# Side-chain swaps in a minibinder for an Actinomycetes phasin family protein

Target sequence: MADAKTTAQNVTADLEATAGRIRELNEKLITAAKQNGNVSLDVYEKTLTDMLSFSQQAADSTQNEVISAITKAHSDYITSITKVFTGAARDALK

Starting binder: MSKEEKKVLKLYKKFMKEVDEGQEKFIEIMKGKDPDIDKILEIMKYFVSKSIEFDEKVKDILS

This is the structural model for those sequences.
Amino acid sequence: MADAKTTAQNVTADLEATAGRIRELNEKLITAAKQNGNVSLDVYEKTLTDMLSFSQQAADSTQNEVISAITKAHSDYITSITKVFTGAARDALK
Amino acid sequence: MSKEEKKVLKLYKKFMKEVDEGQEKFIEIMKGKDPDIDKILEIMKYFVSKSIEFDEKVKDILS
Repeated sequence: MADAKTTAQNVTADLEATAGRIRELNEKLITAAKQNGNVSLDVYEKTLTDMLSFSQQAADSTQNEVISAITKAHSDYITSITKVFTGAARDALK
Repeated sequence: MSKEEKKVLKLYKKFMKEVDEGQEKFIEIMKGKDPDIDKILEIMKYFVSKSIEFDEKVKDILS
């Protein structure tokens, strides 16, 4: 593990922004899924792309290498899982 | 590692456990003959919810 330095204030601010965007994603997903399946998947992927942009900004703004690596790993997992799920959902809608 | 770093790592490990559980459910849904889009969307909602929990708890640790 790389040499770690603590930078609590920067991570807190970036995580607050990320949490807000994640809440928006959850609400948009629920609404879109109830109204339209294919449109729901497009909205979900677009909203998640915005969330990943915030996650990368949060990782870049932290001066703590350990916390930055963990938040990046979290973002990478969300991206990977989403692609698997949206692909499966599109196949199910054919 | 600092106390804050250990707490965040612990939260991440919990998040990964929840991801593994969601992936197992997803695999079960996809093994079915006619995968249900509503169930797939519920798994997607589950991951978003767990991601929010992770972010909020990290914010609390660092506040």

All structures and changes in binding here are computer predictions, not measurements.

## Y12F, V48S and L62I

Problem: What do Y12F in the binder's first helix and V48S and L62I in its second do to the starting design?

Solution: The calculation strongly favors them, and this design becomes the reference, the best so far. The start has no reliably predicted placement. Now binder Phe12 rests on target Ile70, Ala73 and His74, binder Ser48 hydrogen-bonds to target Asn26 and Tyr44, and binder Ile62 meets target Ala58, Thr62 and Ile67. No single swap can be credited.

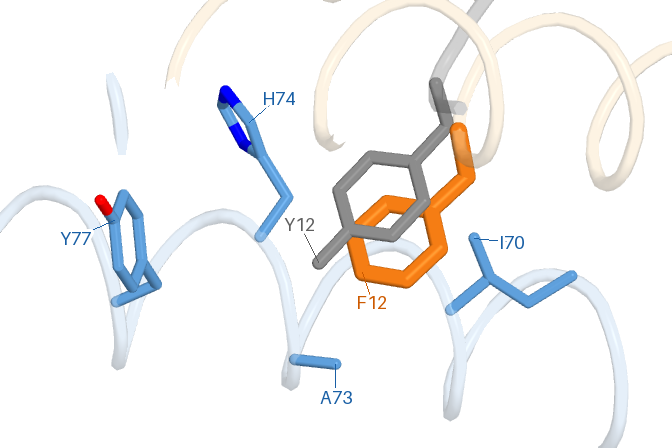
Y12F beside target Ile70, Ala73 and His74, with the old side chain gray, the new orange and the target blue. Only one of the repeated predictions is pictured each time, with dashes for its possible hydrogen bonds; the text counts only contacts that most of the models share.

## F47L and F54L

Problem: Can leucine replace both phenylalanines in the second helix?

Solution: The pair is predicted to be very harmful. At binder position 47, leucine keeps target Phe85 but loses Tyr77 and Ile81, suggesting that the ring's reach matters. Binder Leu54 still touches target His74.

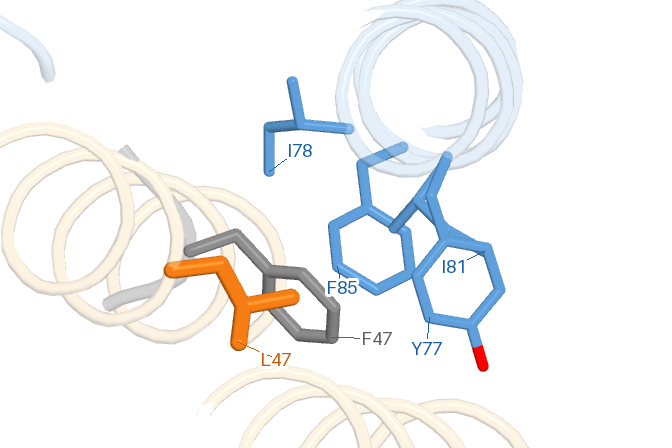
F47L with target Tyr77, Ile81 and Phe85.

## I37R and K45E

Problem: How do these charged swaps in the second helix fare?

Solution: They are strongly disfavored. Binder Arg37 hydrogen-bonds to the backbone of target Ala33 and keeps Leu93, but gives up Ala89 and Ala92, a nonpolar patch that probably suits isoleucine better. At binder position 45, contact shifts from target Asn26 and Leu29 to Ile30.

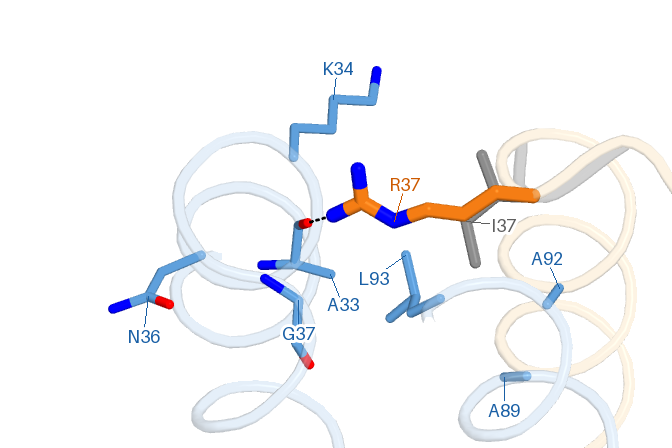
I37R with target Ala33, Ala89, Ala92 and Leu93.

## F15R and F47L

Problem: What if F15R in the first helix accompanies F47L?

Solution: The calculation strongly disfavors this design. Binder Arg15 hydrogen-bonds to target His74 but leaves Tyr77 and Ile78, while binder Leu47 again reaches only target Phe85. The new bond apparently cannot repay the lost hydrophobic packing.

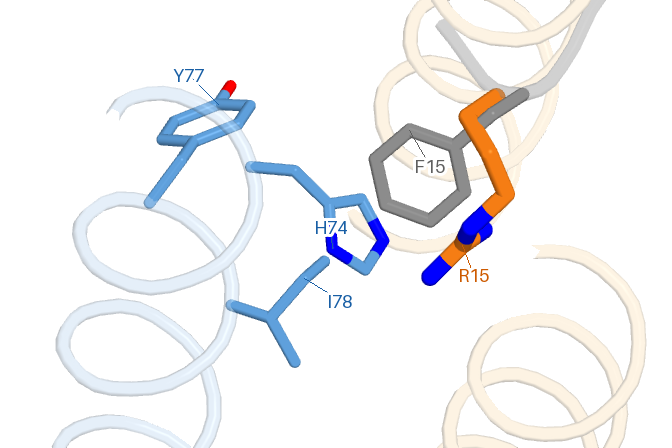
F15R with target His74, Tyr77 and Ile78.

## I40K and S48M

Problem: Does the second helix benefit from I40K and S48M?

Solution: Considerable harm is predicted. Binder Ile40 lies against target Ala88 and Ala89, whereas lysine only grazes Ala88. Binder Met48 reaches target Leu48, Ile78 and Thr82 but forfeits serine's hydrogen bonds to Asn26 and Tyr44. Either loss could be responsible.

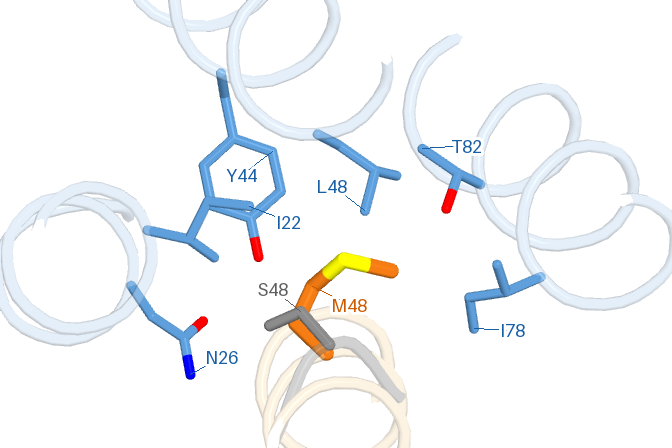
S48M with target Asn26, Tyr44, Leu48, Ile78 and Thr82.

## V19A and K45I

Problem: What comes of V19A in the first helix and K45I in the second?

Solution: They are predicted to be helpful, and both enter the reference. The contacts do not show why: binder position 19 still meets target Tyr77, and position 45 still meets target Asn26 and Leu29. Isoleucine may suit that leucine better than a charged lysine does.

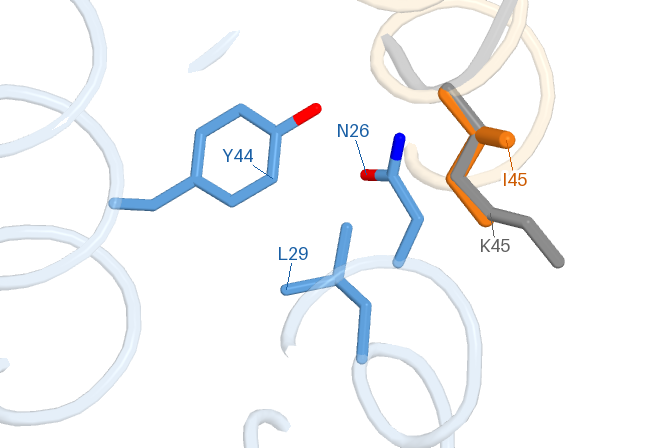
K45I with target Asn26 and Leu29.

## V8F and D55E

Problem: Do larger side chains, V8F in the first helix and D55E in the second, help?

Solution: The calculation is indifferent, so the reference stands. Binder Phe8 covers target Ile67 and Ile70, as valine does. Binder Glu55 retains the hydrogen bond to target Ser55 and adds Leu15, Met51 and His74, to no evident benefit.

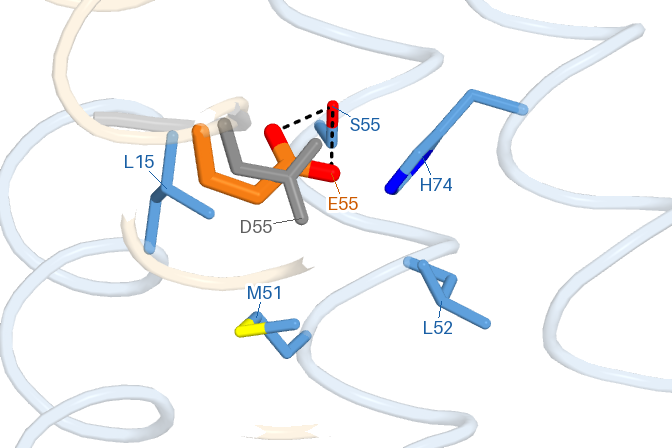
D55E with target Leu15, Met51, Ser55 and His74.

## E5Q and F54K

Problem: What about E5Q, near the binder's N-terminus, with F54K?

Solution: These swaps are predicted to be harmless, but are not kept. Binder Gln5 preserves the hydrogen bond to Asn64 in a target loop and adds Ile67. Binder Lys54 stays against target His74 and hydrogen-bonds to it, so a ring seems dispensable here.

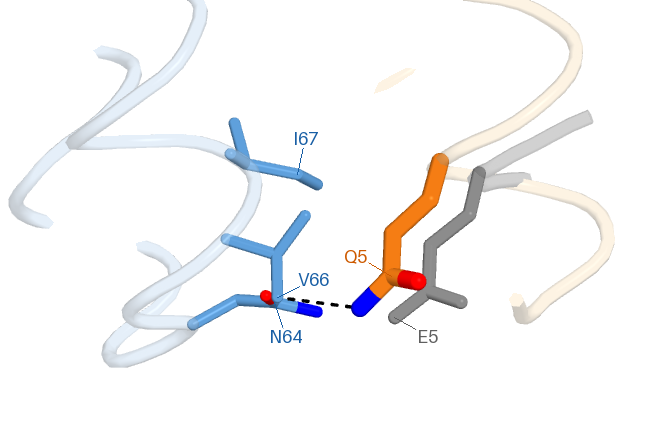
E5Q with target Asn64, Val66 and Ile67.

## M44W and I52Y

Problem: How do aromatic rings fare at second-helix positions 44 and 52?

Solution: The design is heavily disfavored. Binder Met44 nestles among target Leu29, Leu41, Tyr44, Phe85 and Thr86; tryptophan keeps only Tyr44 and Phe85 while adding Thr82. Binder Tyr52 hydrogen-bonds to target Arg23 but loses Ile22 and Met51. Rigid rings probably fit these sites poorly.

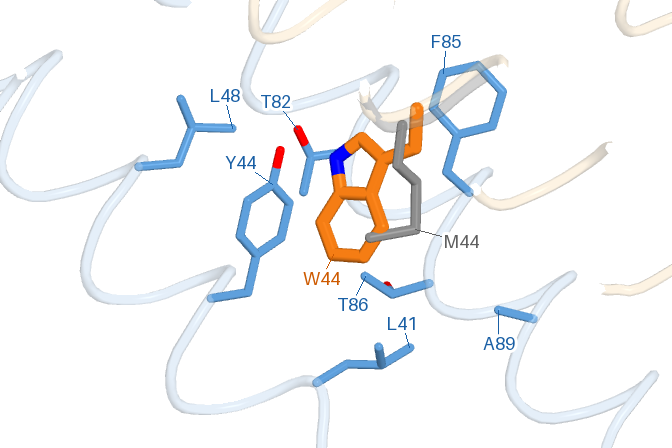
M44W with target Leu41, Tyr44, Thr82, Phe85 and Thr86.

## E5A and D55L

Problem: What happens when these two acidic residues turn nonpolar?

Solution: Little change is predicted, and the reference stays. Binder Ala5 keeps target Val66 but cannot bond to Asn64. Binder Leu55 trades the hydrogen bond to target Ser55 for packing on Met51 and His74. Neither side-chain bond looks essential.

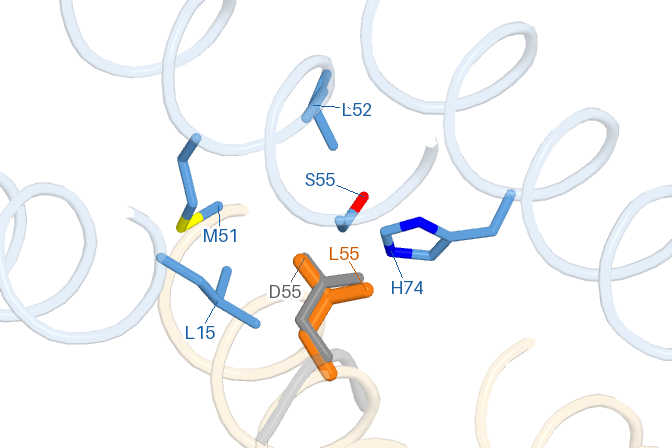
D55L with target Met51, Ser55 and His74.

## I37W and L41I

Problem: What do I37W and L41I do early in the second helix?

Solution: The calculation disfavors them. Binder Trp37 keeps isoleucine's partners and adds target Ala33. Binder Ile41, branched closer to the backbone, lacks leucine's close packing on target Leu29, Ile30 and Ala33. The salt bridge from binder Asp38 to target Lys34 also disappears, so the cause is uncertain.

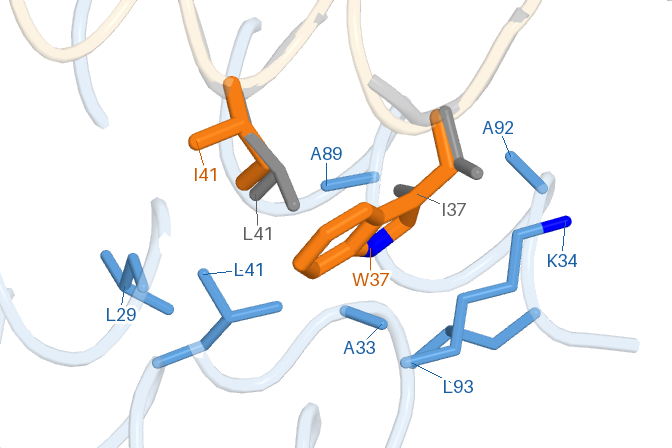
I37W and L41I with target Leu29, Ala33, Lys34 and Leu93.

## F15Y and A19V

Problem: How does the first helix take F15Y with a return to valine at 19?

Solution: The combination is predicted to be harmful. Binder Tyr15 hydrogen-bonds to target His74 but loses Tyr77 and Ile78. Binder Val19 touches target Tyr77 just as alanine does, though its extra bulk might unsettle the neighboring ring.

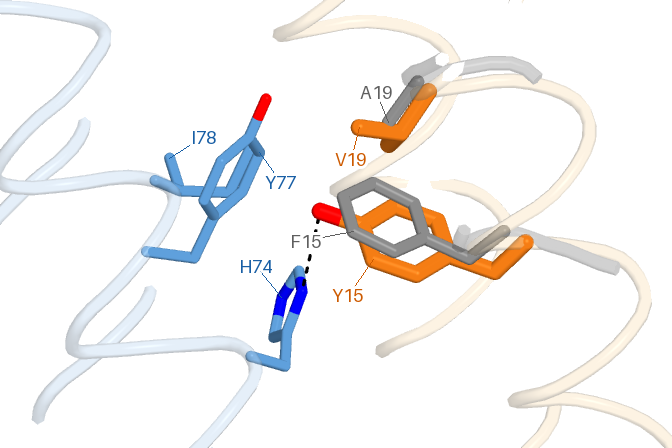
F15Y and A19V with target His74, Tyr77 and Ile78.

## F47V and K59Y

Problem: What follows from F47V and K59Y in the second helix?

Solution: This design is disfavored. Binder Val47 holds target Ile81 and Phe85 but misses Tyr77. Binder Tyr59 hydrogen-bonds to target Thr12 and touches Leu15 and Ala58, yet sacrifices lysine's salt bridge to Glu16. Both losses may count.

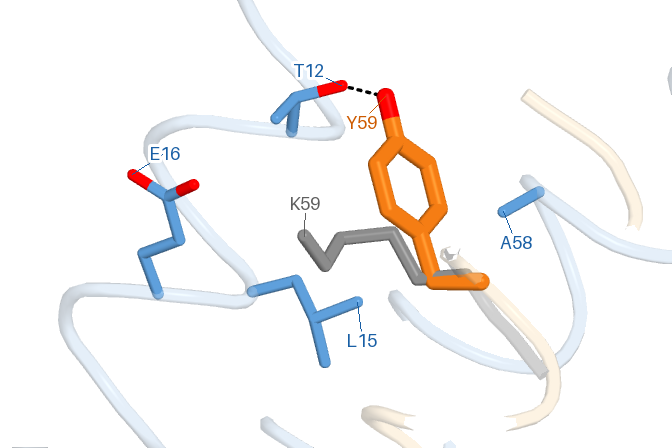
K59Y with target Thr12, Leu15, Glu16 and Ala58.

## V8L, F26I and F47L

Problem: How does F47L fare alongside V8L and F26I in the first helix?

Solution: Harm is predicted. Binder Leu8 retains target Ile67 and Ile70, but binder Ile26 loses target Val84 and Ala88. Like binder Leu47, it keeps only target Phe85, suggesting that this surface prefers broad rings.

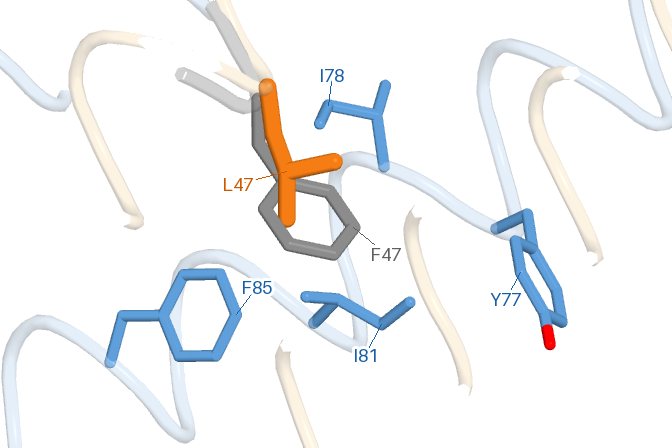
F47L with target Tyr77, Ile81 and Phe85.

## E5Y, S49T and D55N

Problem: What is the effect of E5Y with the second-helix swaps S49T and D55N?

Solution: They are neither favored nor disfavored, and are not adopted. Binder Tyr5 exchanges target Asn64 for Ile67. Binder Thr49, like serine, only brushes target Asn26, and binder Asn55 maintains the hydrogen bond to target Ser55.

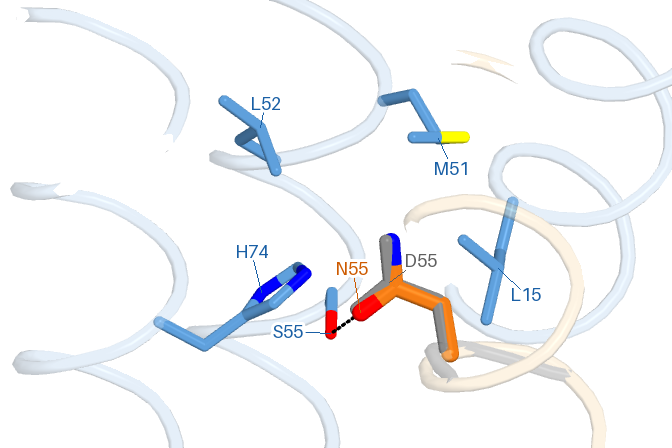
D55N with target Ser55 and nearby Met51 and His74.

## F26Y and E56M

Problem: What comes of F26Y in the first helix and E56M in the second?

Solution: The calculation favors the pair, and both join the reference. Binder Tyr26 preserves the ring contacts with target Val84, Phe85 and Ala88. Binder Met56 gives up glutamate's salt bridge to target Arg23 and settles on Leu15. That hydrophobic contact may explain the gain, though neither swap is tested alone.

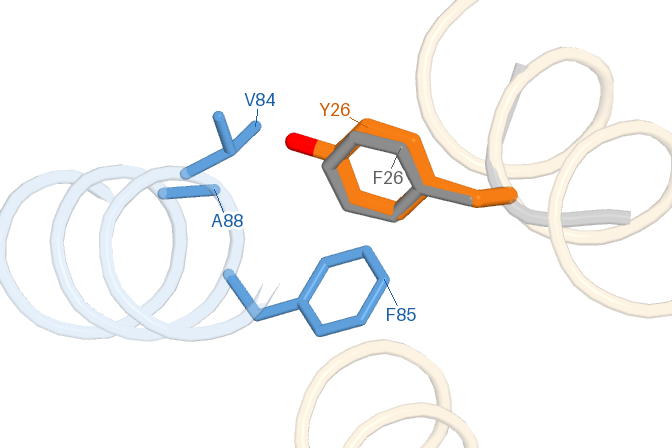
F26Y with target Val84, Phe85 and Ala88.

## I37V and D55L

Problem: How does the second helix respond to I37V with D55L?

Solution: Both together are predicted to be harmless, leaving the reference unchanged. Binder Val37, smaller but still nonpolar, reaches target Ala89, Ala92 and Leu93 as before. Binder Leu55 again replaces the bond to target Ser55 with packing on Met51 and His74.

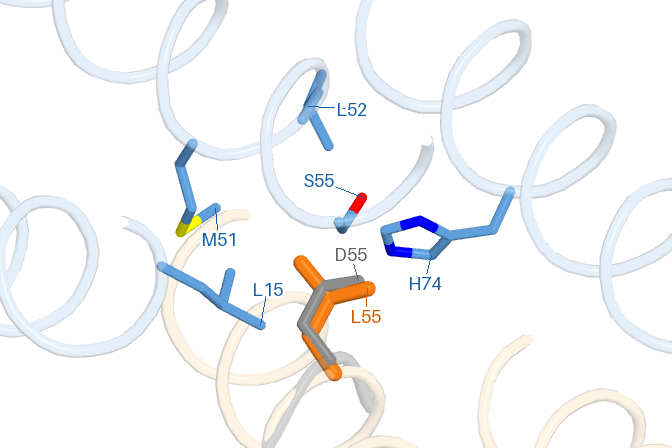
D55L with target Met51, Ser55 and His74.

## E5Q and F15Y

Problem: What if the first helix carries E5Q and F15Y?

Solution: No clear difference is predicted, and neither is kept. Binder Gln5 mirrors glutamate's contacts with target Asn64 and Val66. Binder Tyr15 loses target Ile78 but this time holds Tyr77 as well as His74. The earlier setback with F15Y may therefore depend on A19V.

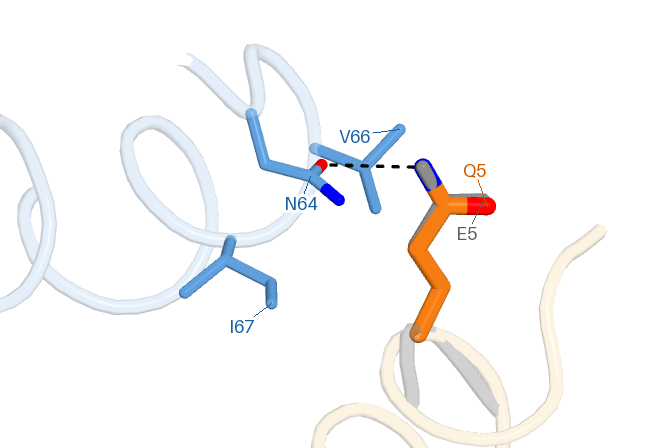
E5Q with target Asn64 and Val66.

## The best design

It carries Y12F, V19A, F26Y, K45I, V48S, E56M and L62I. The calculation favors it far above the start and predicts its interface confidently.

Final binder: MSKEEKKVLKLFKKFMKEADEGQEKYIEIMKGKDPDIDKILEIMIYFSSKSIEFDMKVKDIIS

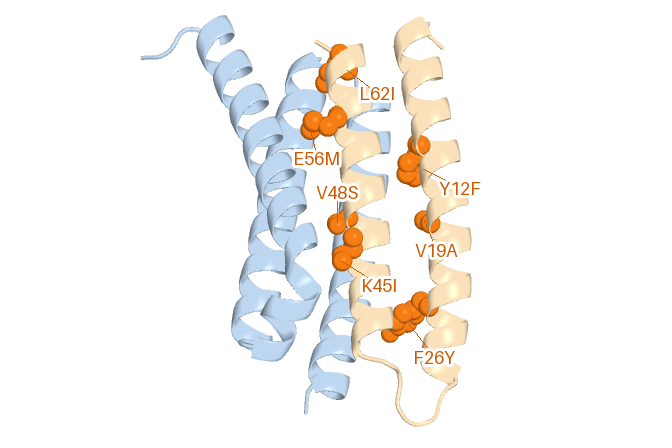
The final complex, with the target pale blue, the binder pale orange and side chains that differ from the start as orange spheres.

## What this target wants

The predictions favor a largely hydrophobic interface built from both binder helices, although grouped swaps make each position's role an inference. Rings at binder positions 12, 15, 26 and 47 cover the target helix from Ile70 to Ala88. Every design that shrinks binder Phe47 is disfavored.

The binder's second helix does best with aliphatic residues at 37, 40, 45, 52 and 62, leucine at 41 and flexible methionines at 44 and 56. Small residues appear to suit binder positions 19 and 48, with Ser48 hydrogen-bonding to target Asn26 and Tyr44. The favored designs also keep salt bridges from binder Asp38 to target Lys34 and binder Lys59 to target Glu16.

Binder positions 5, 8 and 55 tolerate variety, and 54 accepts lysine. The predictions argue against positive charges at binder positions 15, 37 and 40, bulky rings at 44 and 52, and isoleucine in place of binder Leu41.